# Side-chain recognition between a minibinder and hydroxypyruvate isomerase

The target, hydroxypyruvate isomerase from Planctomycetota: MQIAASTRSLWDLSFSAACGQLQDLGFDKVEIWINGQFDQLKAAQIVQNQDSVLATFRDASRLSPVAIFLEEEVSSDDFQAIVNFAKQLRIPQITIEASPLGTPFNSEIDRLKERNVMCREESIQLSILTKTGLLSEDPHTAVELCQAVKGLGITLDPSYFMCTPKGEVQFDVVFPHVMHAHLRDTSKTEMQVPAGLGEIDYNRIIASLRHEGYDRTLTVDLLPKTMEGEERHLEMRKLRLLLESLL

The starting minibinder, 72 residues long: MRKGGNRLPTKEEVEEIIEKTKELIQNPKEALIIIDLLKAGDATLDFIERLFYQYAERNPEKLEAIEAFFNS

Here is the predicted structure of the unmutated complex.
């Protein structure tokens, strides 16, 4: 298994500054976060100015890009631009969100099949994030989507199973389908807490992933607007070192 | 504790810090994280000291003892 950090953890920095800061915090691998609601990096910039974004990334640090998290809904044509961006950086993993609760299951299958074909044609693993409010909030539904869309994986975020409106959810059923992971510490009442104050069992998660033969990425991923300044930097270093000690 | 900053602690220093962690860090999960990082051998003295001061921010009654240990 390898350890990366998401640029999402540094949501308030420019894309270039976020990459530099991750390198300074001791990471050598990055997940590139894309969200049109933030100023750091929007899908529209990649669609309209891909060569400029590539140059910015290559100049900003010596980080190895290992994943993309596309945290906005885009058209099929715009998604193709994201796939082309991943290809140019040799990124093997793209995470997207599932559709919101209430989306018809067959409509979601069609949407995911189309995007999965685009990724598969470039040897890129597509995965859906486990997240409250989306079809993937229920671990059994997330697995059903993976079974219906051949080759689709799961990006496991245990926080969205620990801290739910209805209490903690058991998610062991997802482990055979996990292709990527987002990690932070979480209590039953707070999605983001300093490591040690929450209830995420990193040992158990890593052991379950090893049992499945998982040799992919563990991403340190702090939620936007939850930690700032020195506290955030200390937390990211602590999580990196903690995960390294468990591998 | 002798200030060393960006270096790894010696075996003797690791043992001293583990003892101090058990004495001062009352939250069991936080104490275990510090002990695990020390045993893995990848955490510098400066980083470990920052973790103790982070704990002191939430537990101000421990600040004096923490300062005494790391500034001695």
């Amino acid at each position: 298994m390898q350890i990366a950090a998401s640029t999402r953890s540094l949501w308030d920095l420019s894309f270039s500054a976020a990459c530099g800061q991750l390198q300074d915090l001791g990471f050598d691998k990055v997940e590139i976060w894309i969200n049109g609601q933030f100023d750091q990096l929007k899908a529209a910039q990649i669609v309209q100015n891909q060569d400029s974004v590539l140059a910015t990334f290559r100049d900003a640090s010596r980080l190895s890009p290992v994943a993309i998290f596309l945290e906005e809904e885009v058209s099929s044509d715009d998604f193709q631009a994201i796939v082309n961006f991943a290809k140019q950086l040799r990124i093997p993993q793209i995470t997207i969100e599932a559709s919101p609760l209430g989306t018809p299951f067959n409509s979601e299958i069609d949407r995911l099949k189309e995007r999965n074909v685009m990724c598969r044609e470039e040897s890129i693993q597509l995965s859906i994030l486990t997240k409250t409010g989306l079809l993937s909030e229920d671990p059994h539904t997330a697995v059903e989507l993976c079974q219906a869309v051949k080759g689709l994986g799961i990006t496991l975020d245990p926080s969205y199973f620990m801290c739910t409106p209805k209490g903690e959810v058991q998610f062991d059923v997802v482990f055979p389908h996990v292709m990527h992971a987002h990690l932070r510490d979480t209590s039953k009442t707070e999605m983001q807490v300093p490591a040690g104050l929450g209830e995420i069992d990193y040992n158990r998660i890593i052991a379950s992933l090893r049992h499945e033969g998982y040799d992919r990425t563990l991403t340190v991923d702090l939620l936007p607007k939850t930690m700032e300044g020195e506290e955030r930097h200390l937390e990211m270093r602590k999580l990196r070192l903690l995960l390294e000690s468990l591998l | 504790m002798r200030k060393g900053g960006n270096r790894l602690p010696t075996k003797e220093e690791v043992e001293e810090i583990i003892e101090k962690t058990k004495e001062l860090i009352q939250n069991p999960k936080e104490a275990l994280i510090i002990i695990d990082l020390l045993k893995a051998g990848d955490a510098t003295l400066d980083f470990i000291e920052r973790l103790f001061y982070q704990y002191a921010e939430r537990n101000p009654e421990k600040l004096e003892a923490i300062e005494a240990f790391f500034n001695s």

The site on the target has two parts. A loop running from Pro194 to Ile200 offers backbone groups for hydrogen bonding and a nonpolar surface around Gly196 and Leu197. Beside it, a helical stretch presents Leu234, Leu241 and Leu242 among charged residues: Glu231, Glu235, Arg237, Lys238 and Arg240. The binder meets this surface mainly with its second and third helices.

All structures and effects on binding described here are computed, and none has been tested by experiment. Each mutant is made from, and compared with, the working design, meaning the best sequence up to that point.

## 1. Asp36Leu

The Asp36Leu mutant shows improved predicted binding. In the binder's second helix, Asp36 only grazes the target's Ser245, while leucine lightly touches both Ser245 and Leu242. So small a change in contact explains little, but a nonpolar side chain may be easier than a carboxylate to accommodate beside the target's leucines. The mutant becomes the working design.

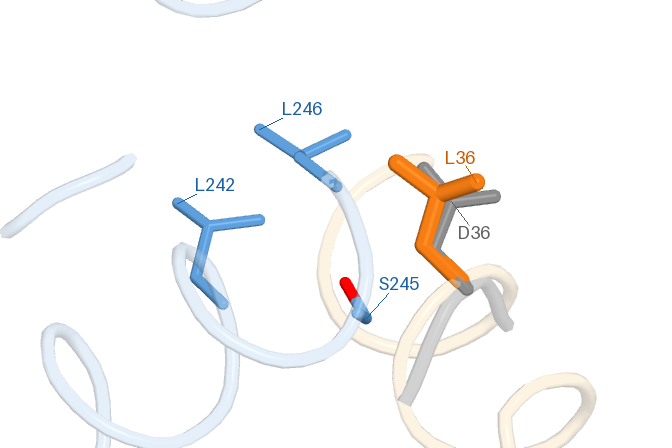
Asp36Leu, with the old side chain in gray, the new one in orange, and target residues Leu242, Ser245 and Leu246 in blue. Each close-up shows one of several predicted models, with close polar atoms joined by dashes; the description keeps to bonds found in a majority of the models.

## 2. Glu30Phe

Glu30Phe is predicted to enhance affinity. Both side chains lie against Gly196 and Leu197 of the target loop, but a phenyl ring can cover that surface without the cost of stripping water from a charge, which is the likely advantage. Nearby, binder Asn27 gains a hydrogen bond to the target's Gly196 backbone, although binder Phe47 loses contact with target Lys238 and Leu241. Phe30 is carried forward.

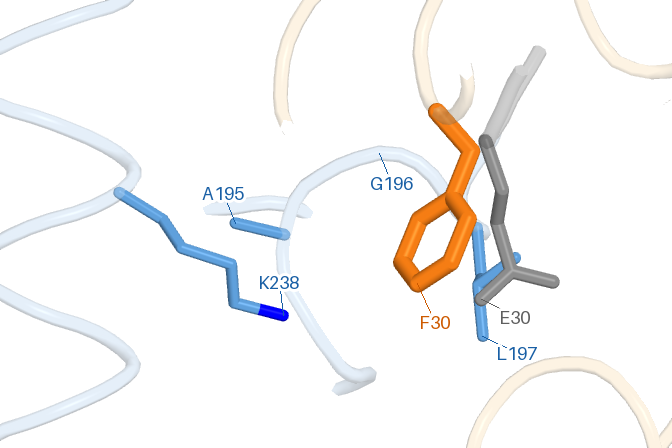
Glu30Phe beside target residues Ala195, Gly196, Leu197 and Lys238.

## 3. Phe47Glu

If Phe47Glu is made, the binder is expected to bind far better. In the third helix, Phe47 rests against the target's Arg237. Glutamate forms a salt bridge with that arginine and packs against target Leu234, while binder Gln54 loses its hydrogen bonds to the target helix. The gain could come from the new charge pair or from removing a poorly suited ring, and this comparison cannot separate the two. Glu47 joins the working design.

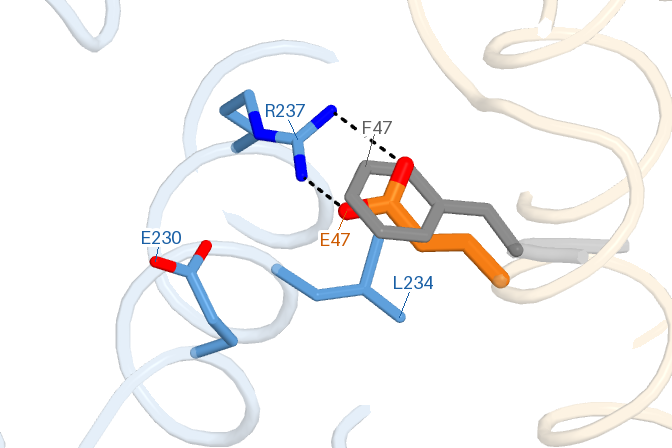
Phe47Glu with the target's Glu230, Leu234 and Arg237.

## 4. Leu32Ile

The Leu32Ile mutant shows essentially unchanged binding in the model. Binder Leu32 only brushes the target's Leu242 and Ser245, and isoleucine, which branches closer to the backbone, makes no lasting contact. Those marginal contacts appear to contribute little. The working design keeps Leu32.

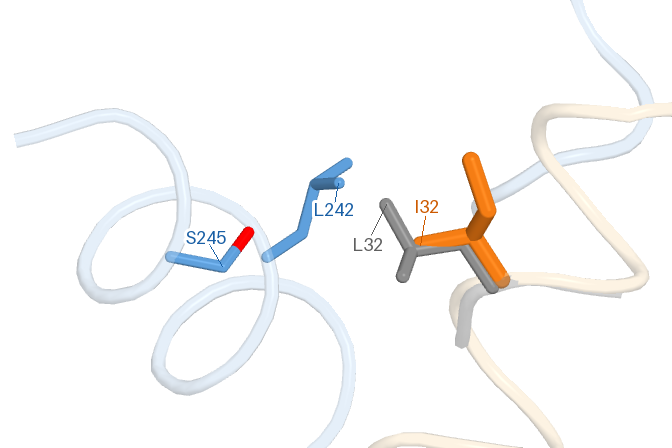
Leu32Ile near target residues Leu242 and Ser245.

## 5. Leu37Trp

Leu37Trp is computed to be neutral for affinity. From the second helix, leucine meets the target's Leu234, Lys238 and Leu241, and the larger indole also reaches Arg237. Its neighbors rearrange: binder Gln54 regains hydrogen bonds, but binder Asp42 loses a salt bridge to target Arg240. Gains and losses may cancel, and Leu37 stays.

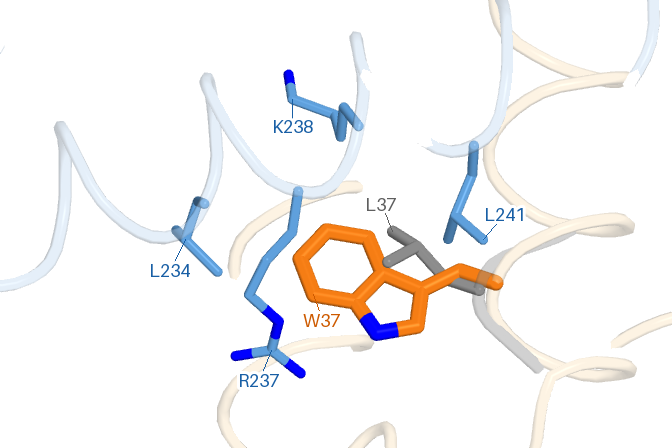
Leu37Trp among the target's Leu234, Arg237, Lys238 and Leu241.

## 6. Arg58Gln

With Arg58Gln, the binder is predicted to bind about equally well. Arginine and glutamine both lean on the target's Leu197 from the third helix. This contact probably uses the methylene groups common to both and has no need of a positive charge. Arg58 is retained.

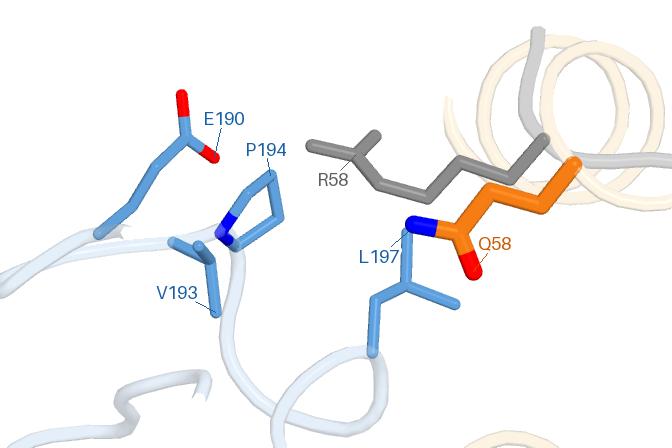
Arg58Gln with target residues Glu190, Val193, Pro194 and Leu197.

## 7. Ile33His

The Ile33His mutant shows little change in predicted binding. Binder Ile33 sits between the two parts of the site, against the target's Ala195, Lys238 and Leu242. Histidine preserves these contacts and adds a hydrogen bond to the Lys238 backbone. That bond may only repay the cost of burying a polar ring. The working design keeps isoleucine.

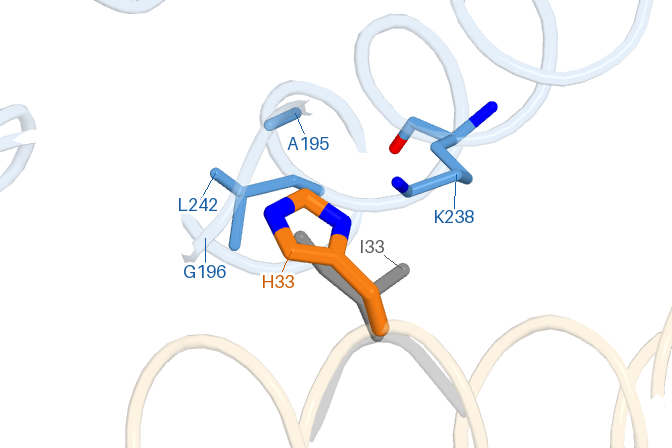
Ile33His beside the target's Ala195, Gly196, Lys238 and Leu242.

## 8. Phe30Lys

Phe30Lys is predicted to reduce affinity sharply. Lysine touches the same target residues as phenylalanine, Gly196 and Leu197, so the contact partners alone do not explain the loss. A flexible, charged chain is presumably a poor substitute for a flat nonpolar ring, which fits glutamate also ranking below phenylalanine here. Phe30 stays.

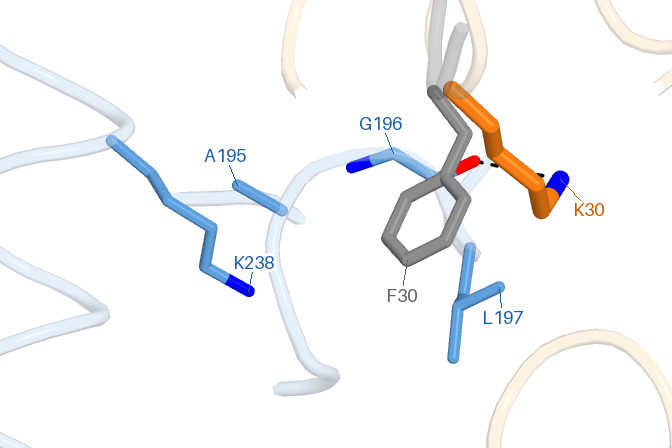
Phe30Lys with target residues Ala195, Gly196, Leu197 and Lys238.

## 9. Lys29Met

If Lys29Met is made, binding is expected to stay about the same. Binder Lys29 forms a salt bridge with the target's Asp185, hydrogen bonds to the backbone of Gly198 and Ile200, and lies against Gly196, Tyr202 and Leu242. Methionine keeps only the Gly196 and Leu242 contacts. The polar network may yield little net benefit because water competes for the same groups. Lys29 is retained.

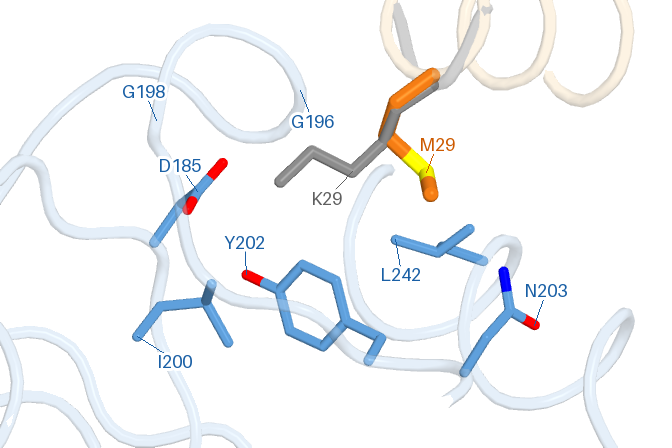
Lys29Met among the target's Asp185, Gly196, Gly198, Ile200, Tyr202 and Leu242.

## 10. Phe30Trp

The Phe30Trp mutant shows reduced predicted binding. Tryptophan keeps phenylalanine's contacts with the target's Gly196 and Leu197 and spreads onto Pro194, Ala195 and Lys238, while binder Gln54 loses its contact with Pro194. The bigger ring may crowd its neighbors, so that wider coverage makes a poorer fit. The working design keeps Phe30.

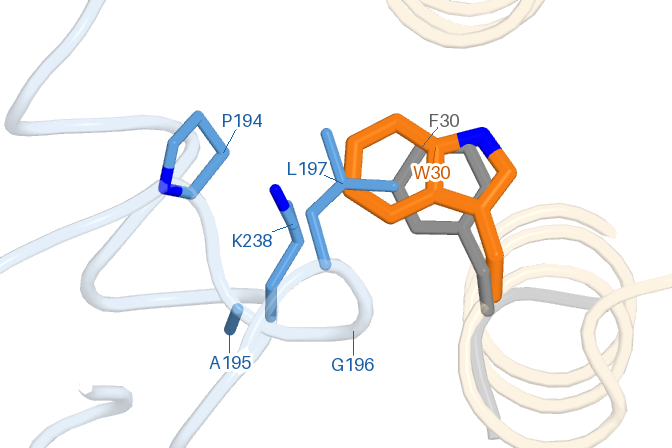
Phe30Trp beside target residues Pro194, Ala195, Gly196, Leu197 and Lys238.

## 11. Glu47Val

Glu47Val is neutral for modeled affinity. Valine still meets the target's Leu234 but cannot form glutamate's salt bridge with Arg237. Since that bridge appears dispensable, the large predicted gain from Phe47Glu probably owes more to removing the bulky ring than to adding a charge. Glu47 remains in place.

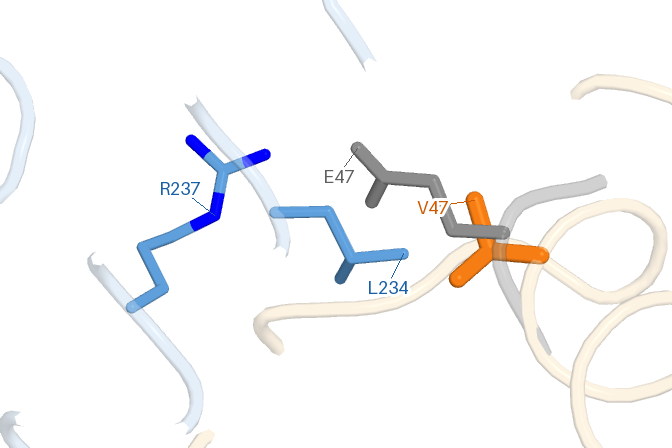
Glu47Val with the target's Leu234 and Arg237.

## 12. Asp42Glu, Leu51Glu and Gln54Arg

If Asp42Glu, Leu51Glu and Gln54Arg are made together, the binder is predicted to bind better. In the loop between the binder's second and third helices, Glu42 keeps aspartate's backbone hydrogen bond to target Arg237 and its salt bridge with Arg240, and adds packing against Arg237 and Leu241.

In the third helix, Glu51 retains leucine's contacts with target Leu234 and Lys238 and now pairs with the lysine's charge. Binder Arg54, like glutamine, touches target Pro194, but it also lies along Glu231 and forms salt bridges with Glu231 and Glu235.

These gains seem to outweigh the like charges brought together, binder Glu51 near target Glu235 and binder Arg54 near target Lys238. No single replacement can be credited, and all three enter the working design.

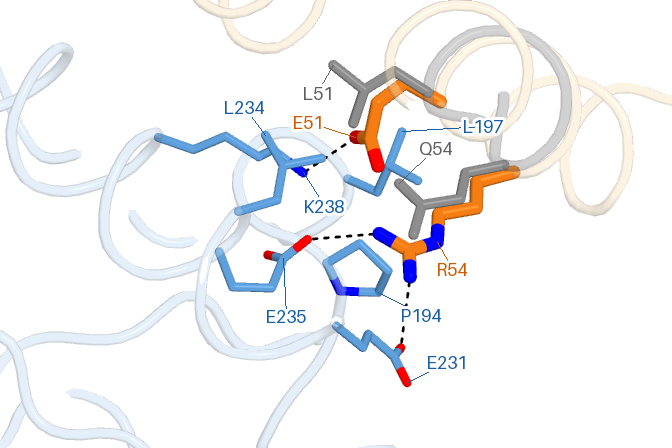
Gln54Arg and Leu51Glu with target residues Pro194, Glu231, Leu234, Glu235 and Lys238.

## 13. Glu57Lys

The Glu57Lys mutant shows about the same computed binding. Neither side chain makes a persistent contact with the target from this position in the third helix, so the reversed charge probably has little to act on. Glu57 stays.

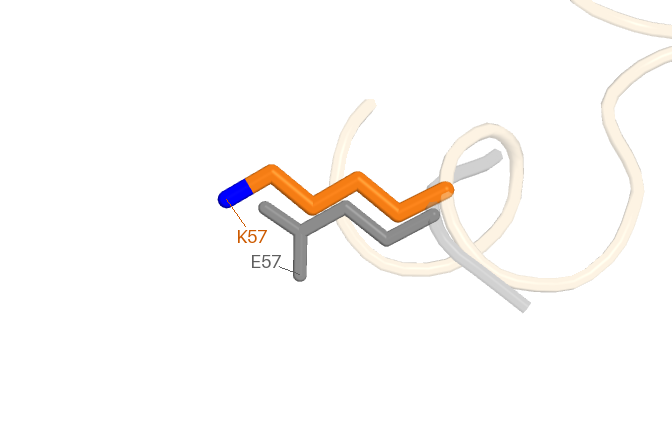
Glu57Lys on the binder, with no target residue close enough to be drawn.

## 14. Leu32Tyr

Leu32Tyr is predicted to leave affinity much as it is. Where leucine skims the target's Leu242 and Ser245, tyrosine settles against both and hydrogen bonds to Ser245. However, binder Leu37 loses contact with target Leu241, which may offset the gain. Leu32 is kept.

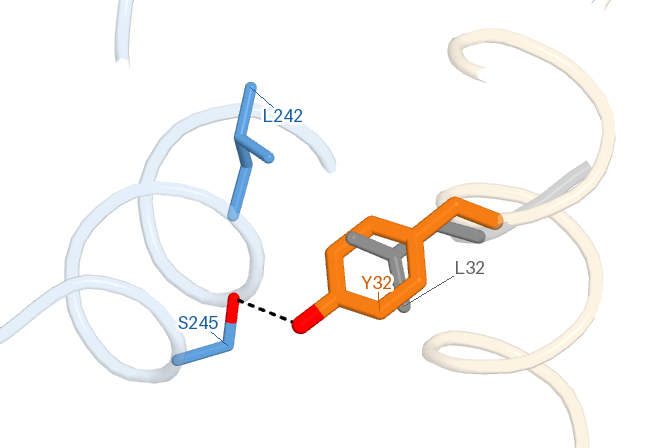
Leu32Tyr beside the target's Leu242 and Ser245.

## 15. Lys29Arg, Phe30Tyr and Glu47Phe

With Lys29Arg, Phe30Tyr and Glu47Phe together, the binder is expected to bind worse. Arg29 keeps lysine's contacts with target Gly196, Ile200 and Tyr202 but loses the Asp185 salt bridge and the Gly198 hydrogen bond. Binder Tyr30 covers target Gly196 and Leu197 as phenylalanine does. Binder Phe47 touches target Glu230 and Leu234 without glutamate's bridge to Arg237. Binder Glu42 pairs with that arginine instead, giving up its own packing and backbone hydrogen bond.

The ring at position 47 is a plausible cause, given mutant 3, but the effects are not separated here. None of these replacements is carried forward.

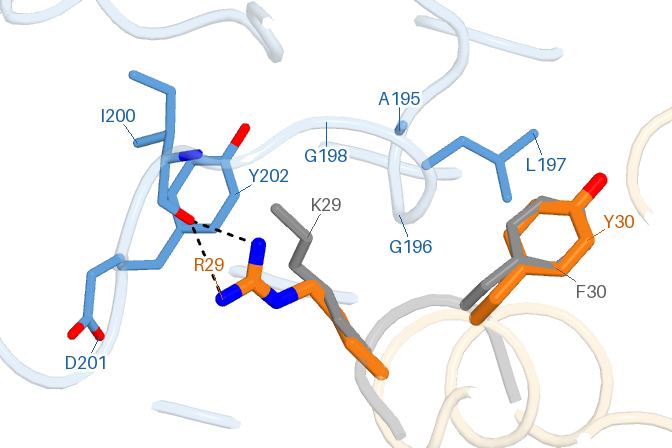
Lys29Arg and Phe30Tyr with target residues Gly196, Leu197, Gly198, Ile200 and Tyr202.

## 16. Glu51Asp

The Glu51Asp mutant shows no clear change in predicted binding. The shorter side chain gives up glutamate's packing against the target's Leu234 and Lys238, yet keeps the salt bridge with Lys238 and remains near Glu235. Packing at this position therefore seems to matter little. The working design retains Glu51.

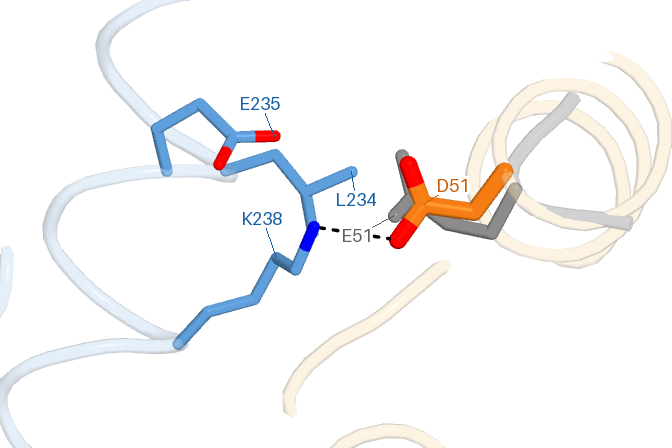
Glu51Asp near the target's Leu234, Glu235 and Lys238.

## 17. Arg54Glu

Arg54Glu is computed to be neutral for affinity. Glutamate still touches the target's Pro194 but loses arginine's salt bridges with Glu231 and Glu235. It also removes a positive charge from beside target Lys238, which may compensate. The result cautions against attributing the improvement in mutant 12 to those bridges. Arg54 stays.

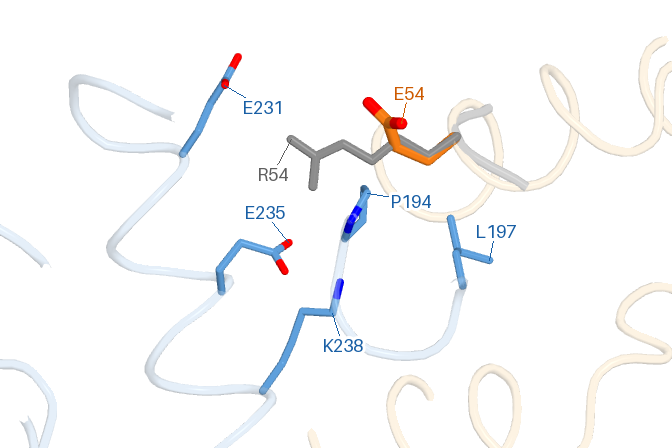
Arg54Glu with target residues Pro194, Leu197, Glu231, Glu235 and Lys238.

## The resulting design

The best-ranked sequence of the series: MRKGGNRLPTKEEVEEIIEKTKELIQNPKFALIIILLLKAGEATLDEIEREFYRYAERNPEKLEAIEAFFNS

This is mutant 12, carrying Glu30Phe, Asp36Leu, Asp42Glu, Phe47Glu, Leu51Glu and Gln54Arg. It is predicted to bind far better than the starting design, and its interface is modeled with confidence.

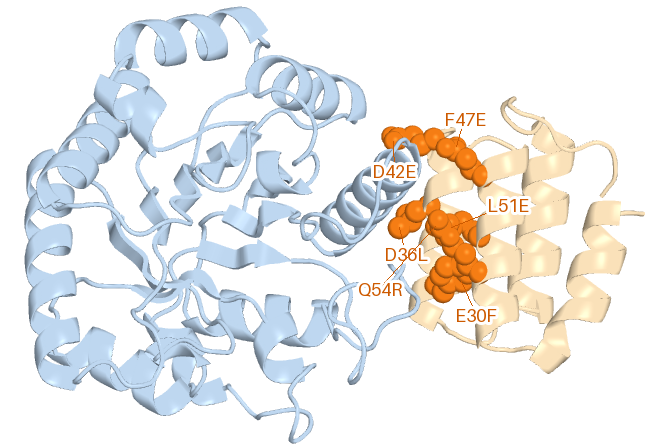
The final complex, with the target in pale blue, the binder in pale orange, and side chains that differ from the start as orange spheres.

## What this target wants from a binder

The predictions favor a nonpolar face on the binder's second helix. The clearest preference is at position 30, over the target's Gly196 and Leu197, where phenylalanine outranks glutamate, lysine and the larger tryptophan. Leucine is preferred to aspartate at binder position 36, beside target Leu241 and Ser245. Binder Ile33 and Leu37 complete this face, and their positions tolerate histidine and tryptophan, respectively, without gain.

Along the target's charged helix, the predictions favor glutamate or valine at binder position 47, together with the combination of Glu42, Glu51 and Arg54. Individual salt bridges seem less important than their appearance suggests, since those at binder positions 29, 47 and 54 can each be lost with little predicted effect. Binder positions 32, 57 and 58 are indifferent to the replacements tried.

The choices the models disfavor are a charge or an oversized ring at position 30, aspartate at 36 and phenylalanine at 47. On this surface, relieving a mismatched side chain appears to be a more dependable route to better predicted binding than simply adding contacts.